Substitutions in a nanobody directed at a RimP N-terminal domain protein

An aspartate lay on a strand of the chosen site, an acidic residue in the company of aromatic side chains. The site belonged to a ribosome maturation factor RimP N-terminal domain-containing protein from Lachnospiraceae, and the binder was a nanobody (VHH). Every structure and outcome reported here was predicted by computation, and none was measured.

Target sequence: MRHEIKKIAKITDELTTFFLEYNAKIVEIKLEETGENKIISVLAKQIDNVDEVIKEIKEHLSYERAIEMEEYYWELTGESECHDGLSLVGVMVDEASLDYSIEDSFVYVELIRKHEVQRKKK

Starting nanobody: QVQLQESGGGLVQAGGSLRLSCAASGRTLSFRSMGWFRQAPGKEREFVAAVNQSDGSTYNADSVKGRFTISRDNAKNTVSLQMNSLKPEDTAVYYCAASYEDILDKGALVYWGQGTQVTVSS

Folding the sequences together gives this model.
């Protein structure tokens, strides 16, 4: 797929921006490649309003990845400074998983983006 | 919530072997690190062994180097500690630890198990 490196960088940009806008004091990002998968992990700590953060993540990362929508949305927003980017992240990843603690004020997000070429239409 | 469950503790004669296991249950994601700490009566909890889950690298405390071997199973968020050539000073409660960070980093958020007793008789 075109712009793979830039798309990975954009995913991390959007997540970092999101957590910083919610006043996370610490944001740790790990990018790793395992077999045919890219795994993007974000641990955000010392968040003032974890409840709202969780609500936003669940709402916006529920989108199913679709190659056509990914390319279309990328053309509209990919290099934009618009912070609606959790929806962009949602269409760019195959799996999203979430752990959190309100009491310990952290959120951990694990995203999987598969290497596979555009899925064939049935 | 994440819960860690240890197993394999017990009573063993000096020179003997035991194998501890730890598995995460509940809502689980990929931990960055897992490992073992131990606490003997009247002493501070001390590090025993750790494994980085992404690259498989391991660390052992000097007191157990060459005798204890930590191993991982990333598919199940499971680690095992093979303890050979046990000595009376190895007697302690052994705790499983897991984190989305390095469990050796100061200030890391660590999930702890309930502990399993290992007793080495002379």
């Amino acid at each position: 797929m075109r712009h793979e490196i830039k798309k990975i960088a954009k995913i991390t940009d959007e997540l970092t921006t999101f957590f910083l806008e919610y006043n996370a004091k610490i944001v740790e990002i790990k990018l790793e490649e395992t077999g045919e998968n890219k795994i993007i992990s974000v641990l955000a700590k010392q968040i003032d309003n974890v409840d709202e953060v969780i609500k936003e993540i669940k709402e916006h990362l529920s989108y199913e990845r679709a190659i056509e929508m990914e390319e279309y949305y990328w053309e509209l927003t990919g290099e934009s400074e618009c912070h609606d980017g959790l929806s962009l992240v949602g269409v760019m990843v195959d799996e999203a998983s979430l752990d959190y603690s309100i009491e310990d004020s952290f959120v951990y997000v694990e995203l999987i983006r598969k290497h596979e070429v555009q899925r064939k239409k049935k | 919530q994440v819960q860690l469950q240890e197993s394999g503790g017990g009573l063993v004669q000096a020179g003997g072997s035991l194998r501890l296991s730890c598995a995460a249950s509940g809502r689980t994601l990929s931990f960055r690190s897992m490992g073992w700490f131990r606490q003997a009566p009247g002493k501070e909890r001390e590090f025993v062994a750790a494994v980085n889950q992404s690259d498989g690298s391991t660390y052992n405390a000097d007191s157990v180097k060459g005798r204890f071997t930590i191993s991982r199973d990333n598919a199940k968020n499971t680690v095992s500690l093979q303890m050979n050539s046990l000595k009376p000073e190895d007697t302690a409660v052994y705790y499983c630890a897991a984190s989305y960070e390095d469990i050796l980093d100061k200030g890391a958020l660590v999930y702890w198990g309930q502990g399993t007793q290992v007793t080495v008789s002379s």

Residues were numbered sequentially along each chain, with no antibody numbering scheme. In the starting model, the binder's CDR1 lay against the target's S97, L98, D99, Y108 and E110, while CDR3 met D99, F106, Y108, L43 and K45. Each design was made from the running best and compared with it.

(1) The substitution S54→K altered a binder CDR2 serine that only grazed the target's E32. Predicted affinity fell, and the starting design remained the running best. The variant could not be placed on the target with confidence. Lysine might have been expected to suit a nearby glutamate, and the serine's marginal contact did not explain the loss.

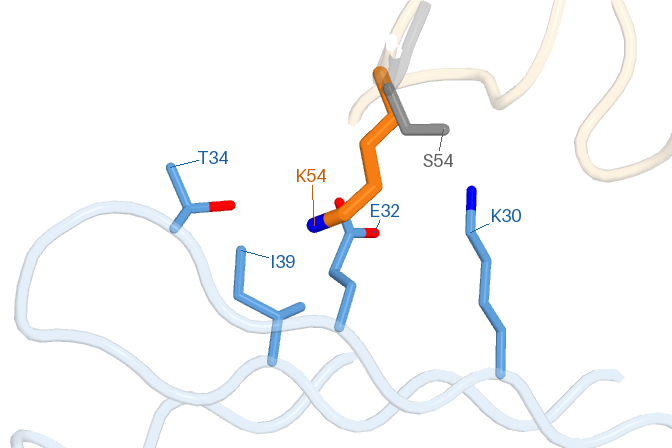
S54→K laid onto the earlier pose near the target's K30, E32, T34 and I39, with the old side chain gray, the new one orange and target residues blue. In every panel, a dashed line is a polar contact in that particular model; the text goes by what most predictions agree on, which may be fewer bonds.

(2) L29→P replaced a CDR1 leucine that rested on the target's S97, D99 and Y108. The design scored above the start and became the running best. Proline kept those contacts and added the target's L98, while the binder's framework residue K76 gained a salt bridge with the target's E110. Because its ring restricts the backbone, proline may have held CDR1 in a shape that fitted the strands.

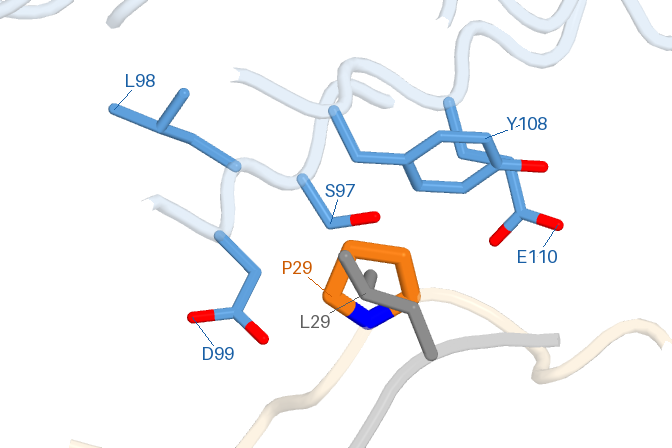
L29→P beside the target's S97, L98, D99, Y108 and E110.

(3) Y100→A shortened the binder's CDR3 tyrosine, which hydrogen-bonded to the target's D99 and lay against D99, F106 and Y108. Predicted affinity fell sharply, and the substitution was discarded. No reliable pose emerged. A methyl group can neither cover an aromatic patch nor donate a hydrogen bond, and either deficit could have mattered.

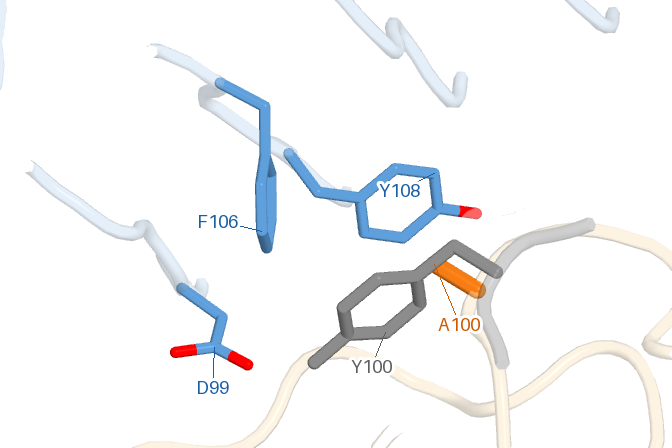
Y100→A laid onto the earlier pose, with the target's D99, F106 and Y108.

(4) In L109→V, the residue replaced was a CDR3 leucine that touched the target's D104 and F106 in the running best. This design scored below it and was set aside. Its position on the target was uncertain. Valine is also hydrophobic but is one carbon shorter, so it may have lacked the reach to meet the F106 ring.

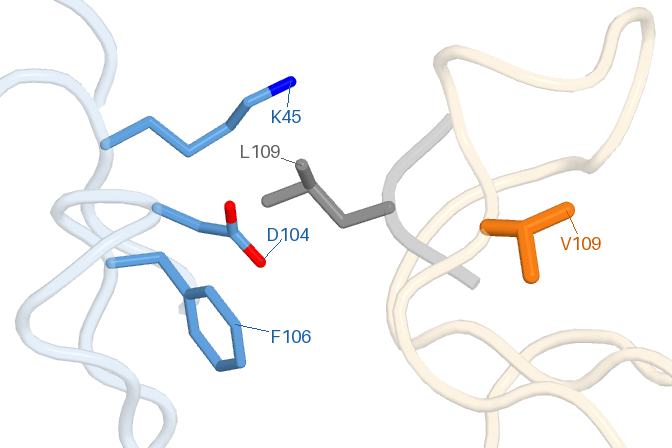
L109→V near the target's K45, D104 and F106.

(5) P29→G/Y100→F changed both the binder's proline, which sat on the target's S97, L98, D99 and Y108, and its tyrosine, which bonded to D99 beside F106 and Y108. The fall in predicted affinity was large, and neither substitution was kept. The model settled on no dependable arrangement. Glycine loosens a loop and phenylalanine lacks the hydroxyl, but this design could not apportion the loss between them.

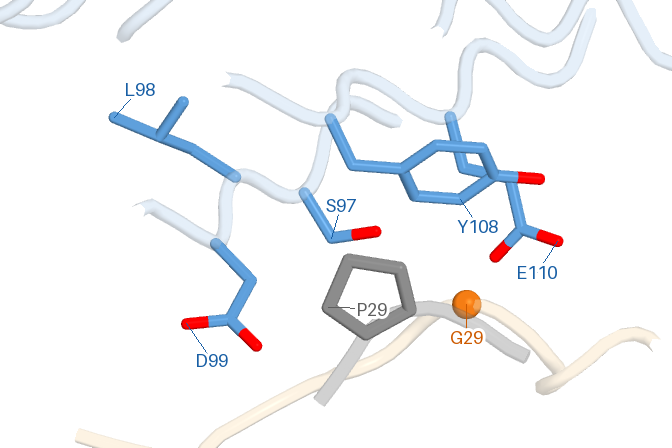
P29→G, from the paired design, laid onto the earlier pose with the target's S97, L98, D99, Y108 and E110.

(6) P29→I on its own exchanged the proline lying over the target's S97, L98, D99 and Y108 for isoleucine. The result scored far below the running best, which stood. No trustworthy pose was obtained, although the isomer leucine had been accommodated at the start. Hydrophobicity alone was evidently insufficient, and isoleucine's branch next to the backbone may have distorted the loop.

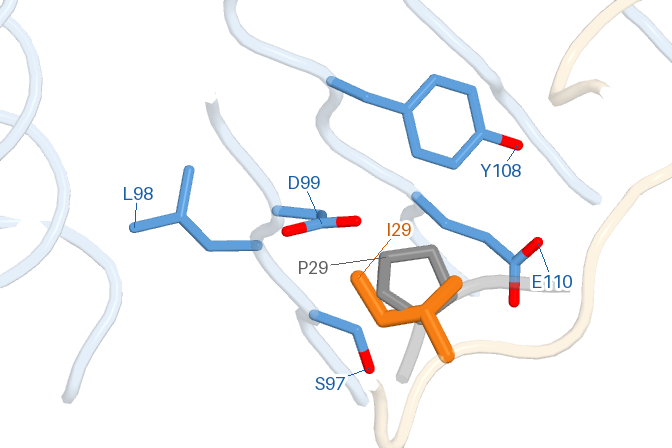
P29→I with the target's S97, L98, D99, Y108 and E110.

(7) Y100→G removed the whole side chain with which this CDR3 position met the target's D99, F106 and Y108. Predicted affinity fell steeply, so the tyrosine stayed. The binder found no well-defined placement. As with alanine, the likely cause was the loss of ring and hydroxyl together, perhaps compounded here by a more flexible backbone.

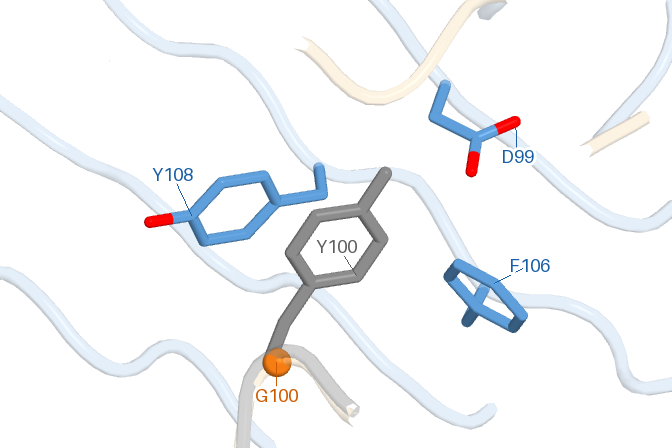
Y100→G laid onto the earlier pose beside the target's D99, F106 and Y108.

(8) P29→F/S54→G replaced the CDR1 proline on the target's S97, L98, D99 and Y108, along with the CDR2 serine, which in the running best hydrogen-bonded to the target's K30. The pair scored below the running best and was not retained. Phenylalanine covered the same residues as proline, glycine made no lasting contact, and the binder's K76 lost its salt bridge with the target's E110. There thus seemed to be room for a large ring at position 29, but the decline could not be assigned to either substitution.

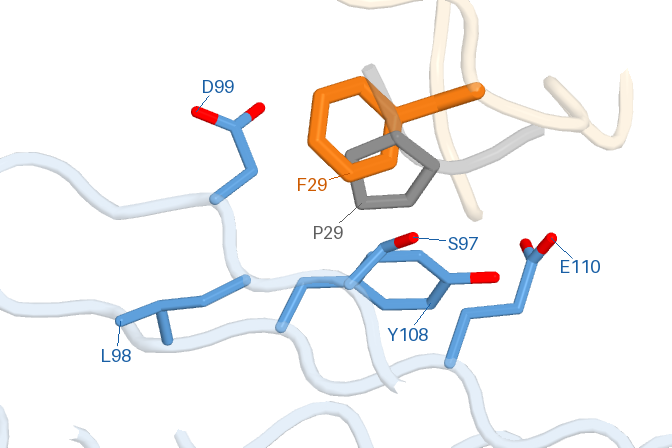
P29→F, from the paired design, against the target's S97, L98, D99, Y108 and E110.

(9) Y100→Q put a polar amide in place of the binder tyrosine that bonded to the target's D99 and leaned on F106 and Y108. Predicted affinity dropped far below that of the running best, which was unchanged. The complex could not be modelled with assurance. Glutamine can donate hydrogen bonds, so that ability was apparently not enough without the tyrosine's reach and flat surface.

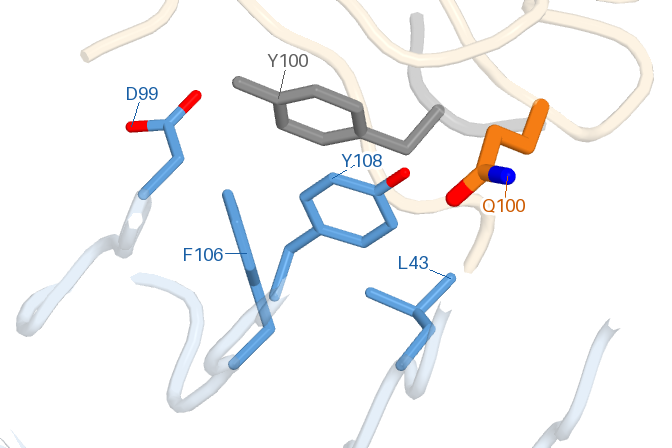
Y100→Q among the target's L43, D99, F106 and Y108.

(10) Y111→R changed another CDR3 tyrosine, which also hydrogen-bonded to the target's D99. Predicted affinity rose greatly, and this design, carrying L29→P as well, became the running best. Arginine formed a salt bridge with D99 and a hydrogen bond to the backbone of the target's own Y100. The binder's V2 came to rest on D99 and bonded to it through its backbone, and P29 reached the target's E110, although S54 lost its bond to the target's K30. The gain probably came from pairing the aspartate with a positive group that could also bond to the adjoining backbone.

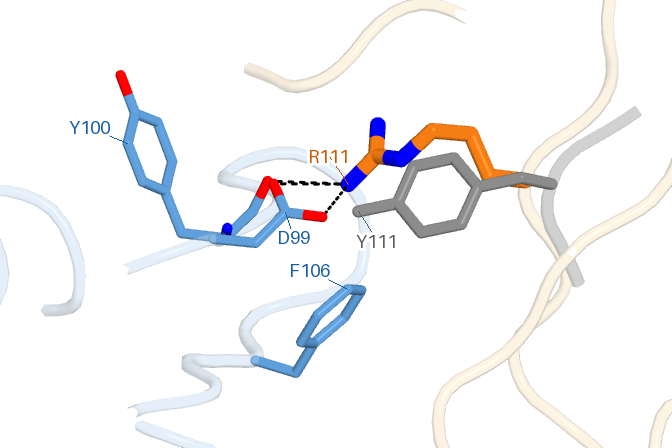
Y111→R beside the target's D99, Y100 and F106.

(11) Y100→F, now made alone, deleted only the hydroxyl of the binder tyrosine that bonded to the target's D99 and contacted D99, F106 and Y108. The design scored far below the running best and was dropped. Phenylalanine still lay against the same residues, but the hydrogen bond was gone. This pointed to the hydroxyl as critical, plausibly because a carboxylate is costly to cover with a group that cannot bond to it.

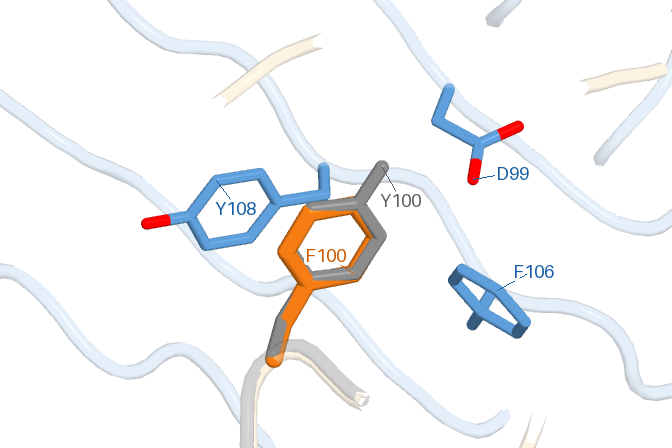
Y100→F with the target's D99, F106 and Y108.

(12) R111→P replaced the binder arginine that paired with the target's D99 and bonded to the backbone of the target's Y100. A large fall in predicted affinity followed, and arginine was retained. Proline kept no consistent contact with the target. Unlike arginine or the original tyrosine, it had no donor to offer D99, and it may also have strained the end of CDR3.

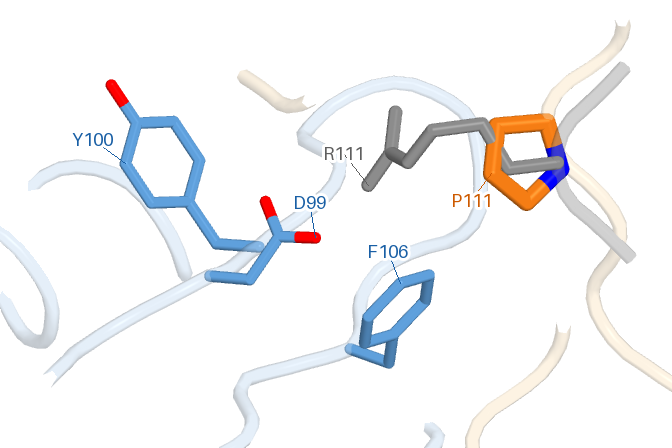
R111→P near the target's D99, Y100 and F106.

(13) R27→N/T28→G altered neighbouring CDR1 residues, which in the running best only brushed the target's E95 and S97, respectively. The design scored above the running best and took its place, with both substitutions carried forward. Asparagine and glycine each made only glancing contact with S97, so the contacts did not account for the gain. Both residues tolerate unusual backbone angles and may have eased the loop ahead of P29, but their effects were not separated.

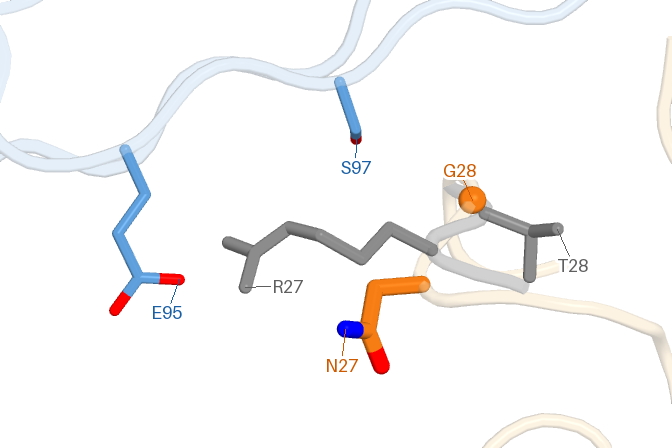
T28→G and R27→N near the target's E95 and S97.

(14) Y100→I placed a branched aliphatic residue where the binder's tyrosine bonded to the target's D99 and met F106 and Y108. Predicted affinity fell heavily, leaving the running best in place. Isoleucine touched the target's L43 and Y108 but neither D99 nor F106. The binder's Q1 gained a hydrogen bond to the backbone of the target's Y100, while K76 lost its salt bridge with the target's E110. Nonpolar bulk again appeared unable to stand in for a ring bearing a hydroxyl.

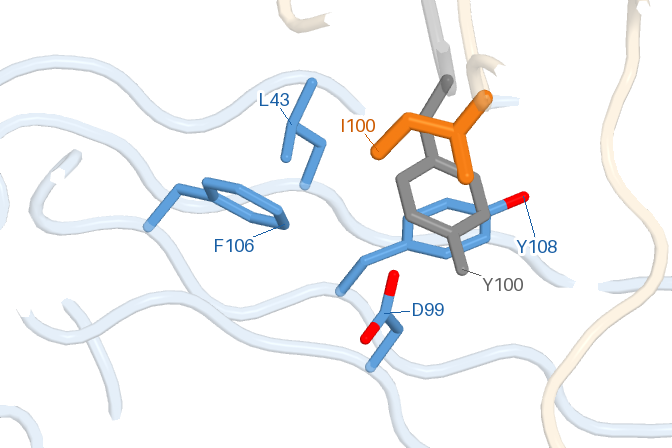
Y100→I among the target's L43, D99, F106 and Y108.

(15) N27→L/R32→K involved a CDR1 asparagine that skimmed the target's S97 and a CDR1 arginine with no persistent target contact. Predicted affinity was essentially unchanged, and the pair was not adopted. Leucine likewise only skimmed S97, lysine stayed out of steady contact, and the binder's Q1 gained a hydrogen bond to the backbone of the target's Y100. Both positions seemed peripheral, although opposing effects could not be excluded.

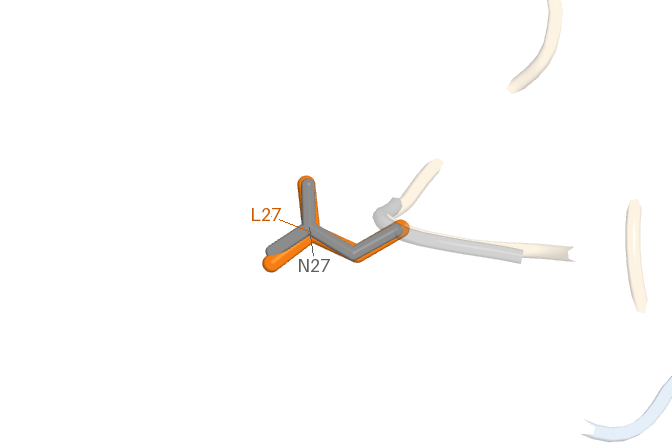
N27→L, with no target residue close enough to be drawn.

(16) P29→S/Y100→S put serine in place of the binder's proline, which spanned the target's S97, L98, D99, Y108 and E110, and of its tyrosine, which engaged D99, F106 and Y108. The design scored far below the running best and was not kept. No credible pose was found. Serine's hydroxyl probably lay too near the backbone to replace the tyrosine's, and the proline ring was lost too, so neither substitution could be singled out.

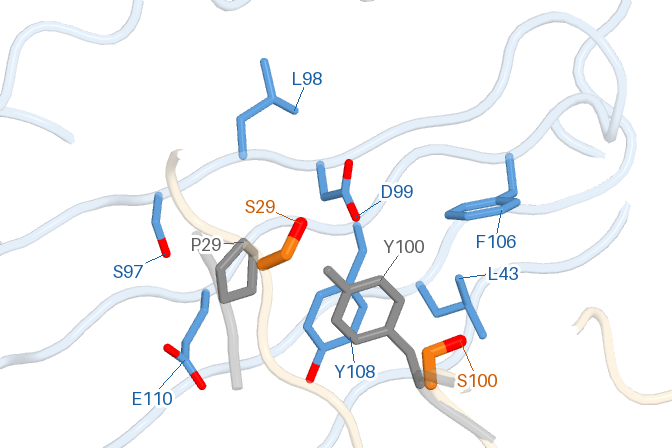
P29→S and Y100→S laid onto the earlier pose, with the target's L43, S97, L98, D99, F106, Y108 and E110.

The best design overall was design 13, which carried R27→N/T28→G/L29→P/Y111→R. It scored far above the start, and its interface was predicted with confidence.

Final nanobody: QVQLQESGGGLVQAGGSLRLSCAASGNGPSFRSMGWFRQAPGKEREFVAAVNQSDGSTYNADSVKGRFTISRDNAKNTVSLQMNSLKPEDTAVYYCAASYEDILDKGALVRWGQGTQVTVSS

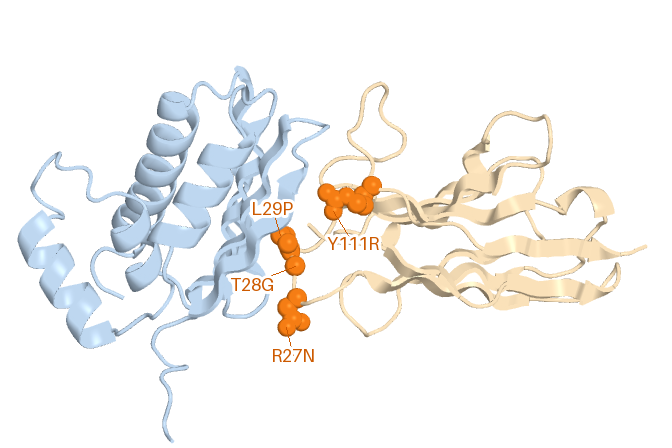
The whole final complex, with the target pale blue, the binder pale orange and the side chains that differ from the start as orange spheres.

The predictions favored a binder organised around the target's D99 and the aromatic residues F106 and Y108. Binder position 100 needed tyrosine, with its ring on that patch and its hydroxyl at the aspartate, and every replacement tried, even phenylalanine, scored far lower. Position 111 did best with arginine, which supplied a positive charge to D99 and a bond to the adjacent backbone. Proline was preferred at 29, over the strand residues around the target's Y108, and leucine was preferred to valine at 109, against F106. Asparagine and glycine at 27 and 28 were favored as a pair despite making little contact.

The final model also drew on binder residues that were never varied: Q1 and V2 at the target's Y100 and D99, S30 and K76 at its E110, and E101 in a salt bridge with its K45, though close to the like-charged E28. The predictions argued against lysine at binder position 54, isoleucine at 29 and proline at 111, and most consistently against giving up the tyrosine at 100.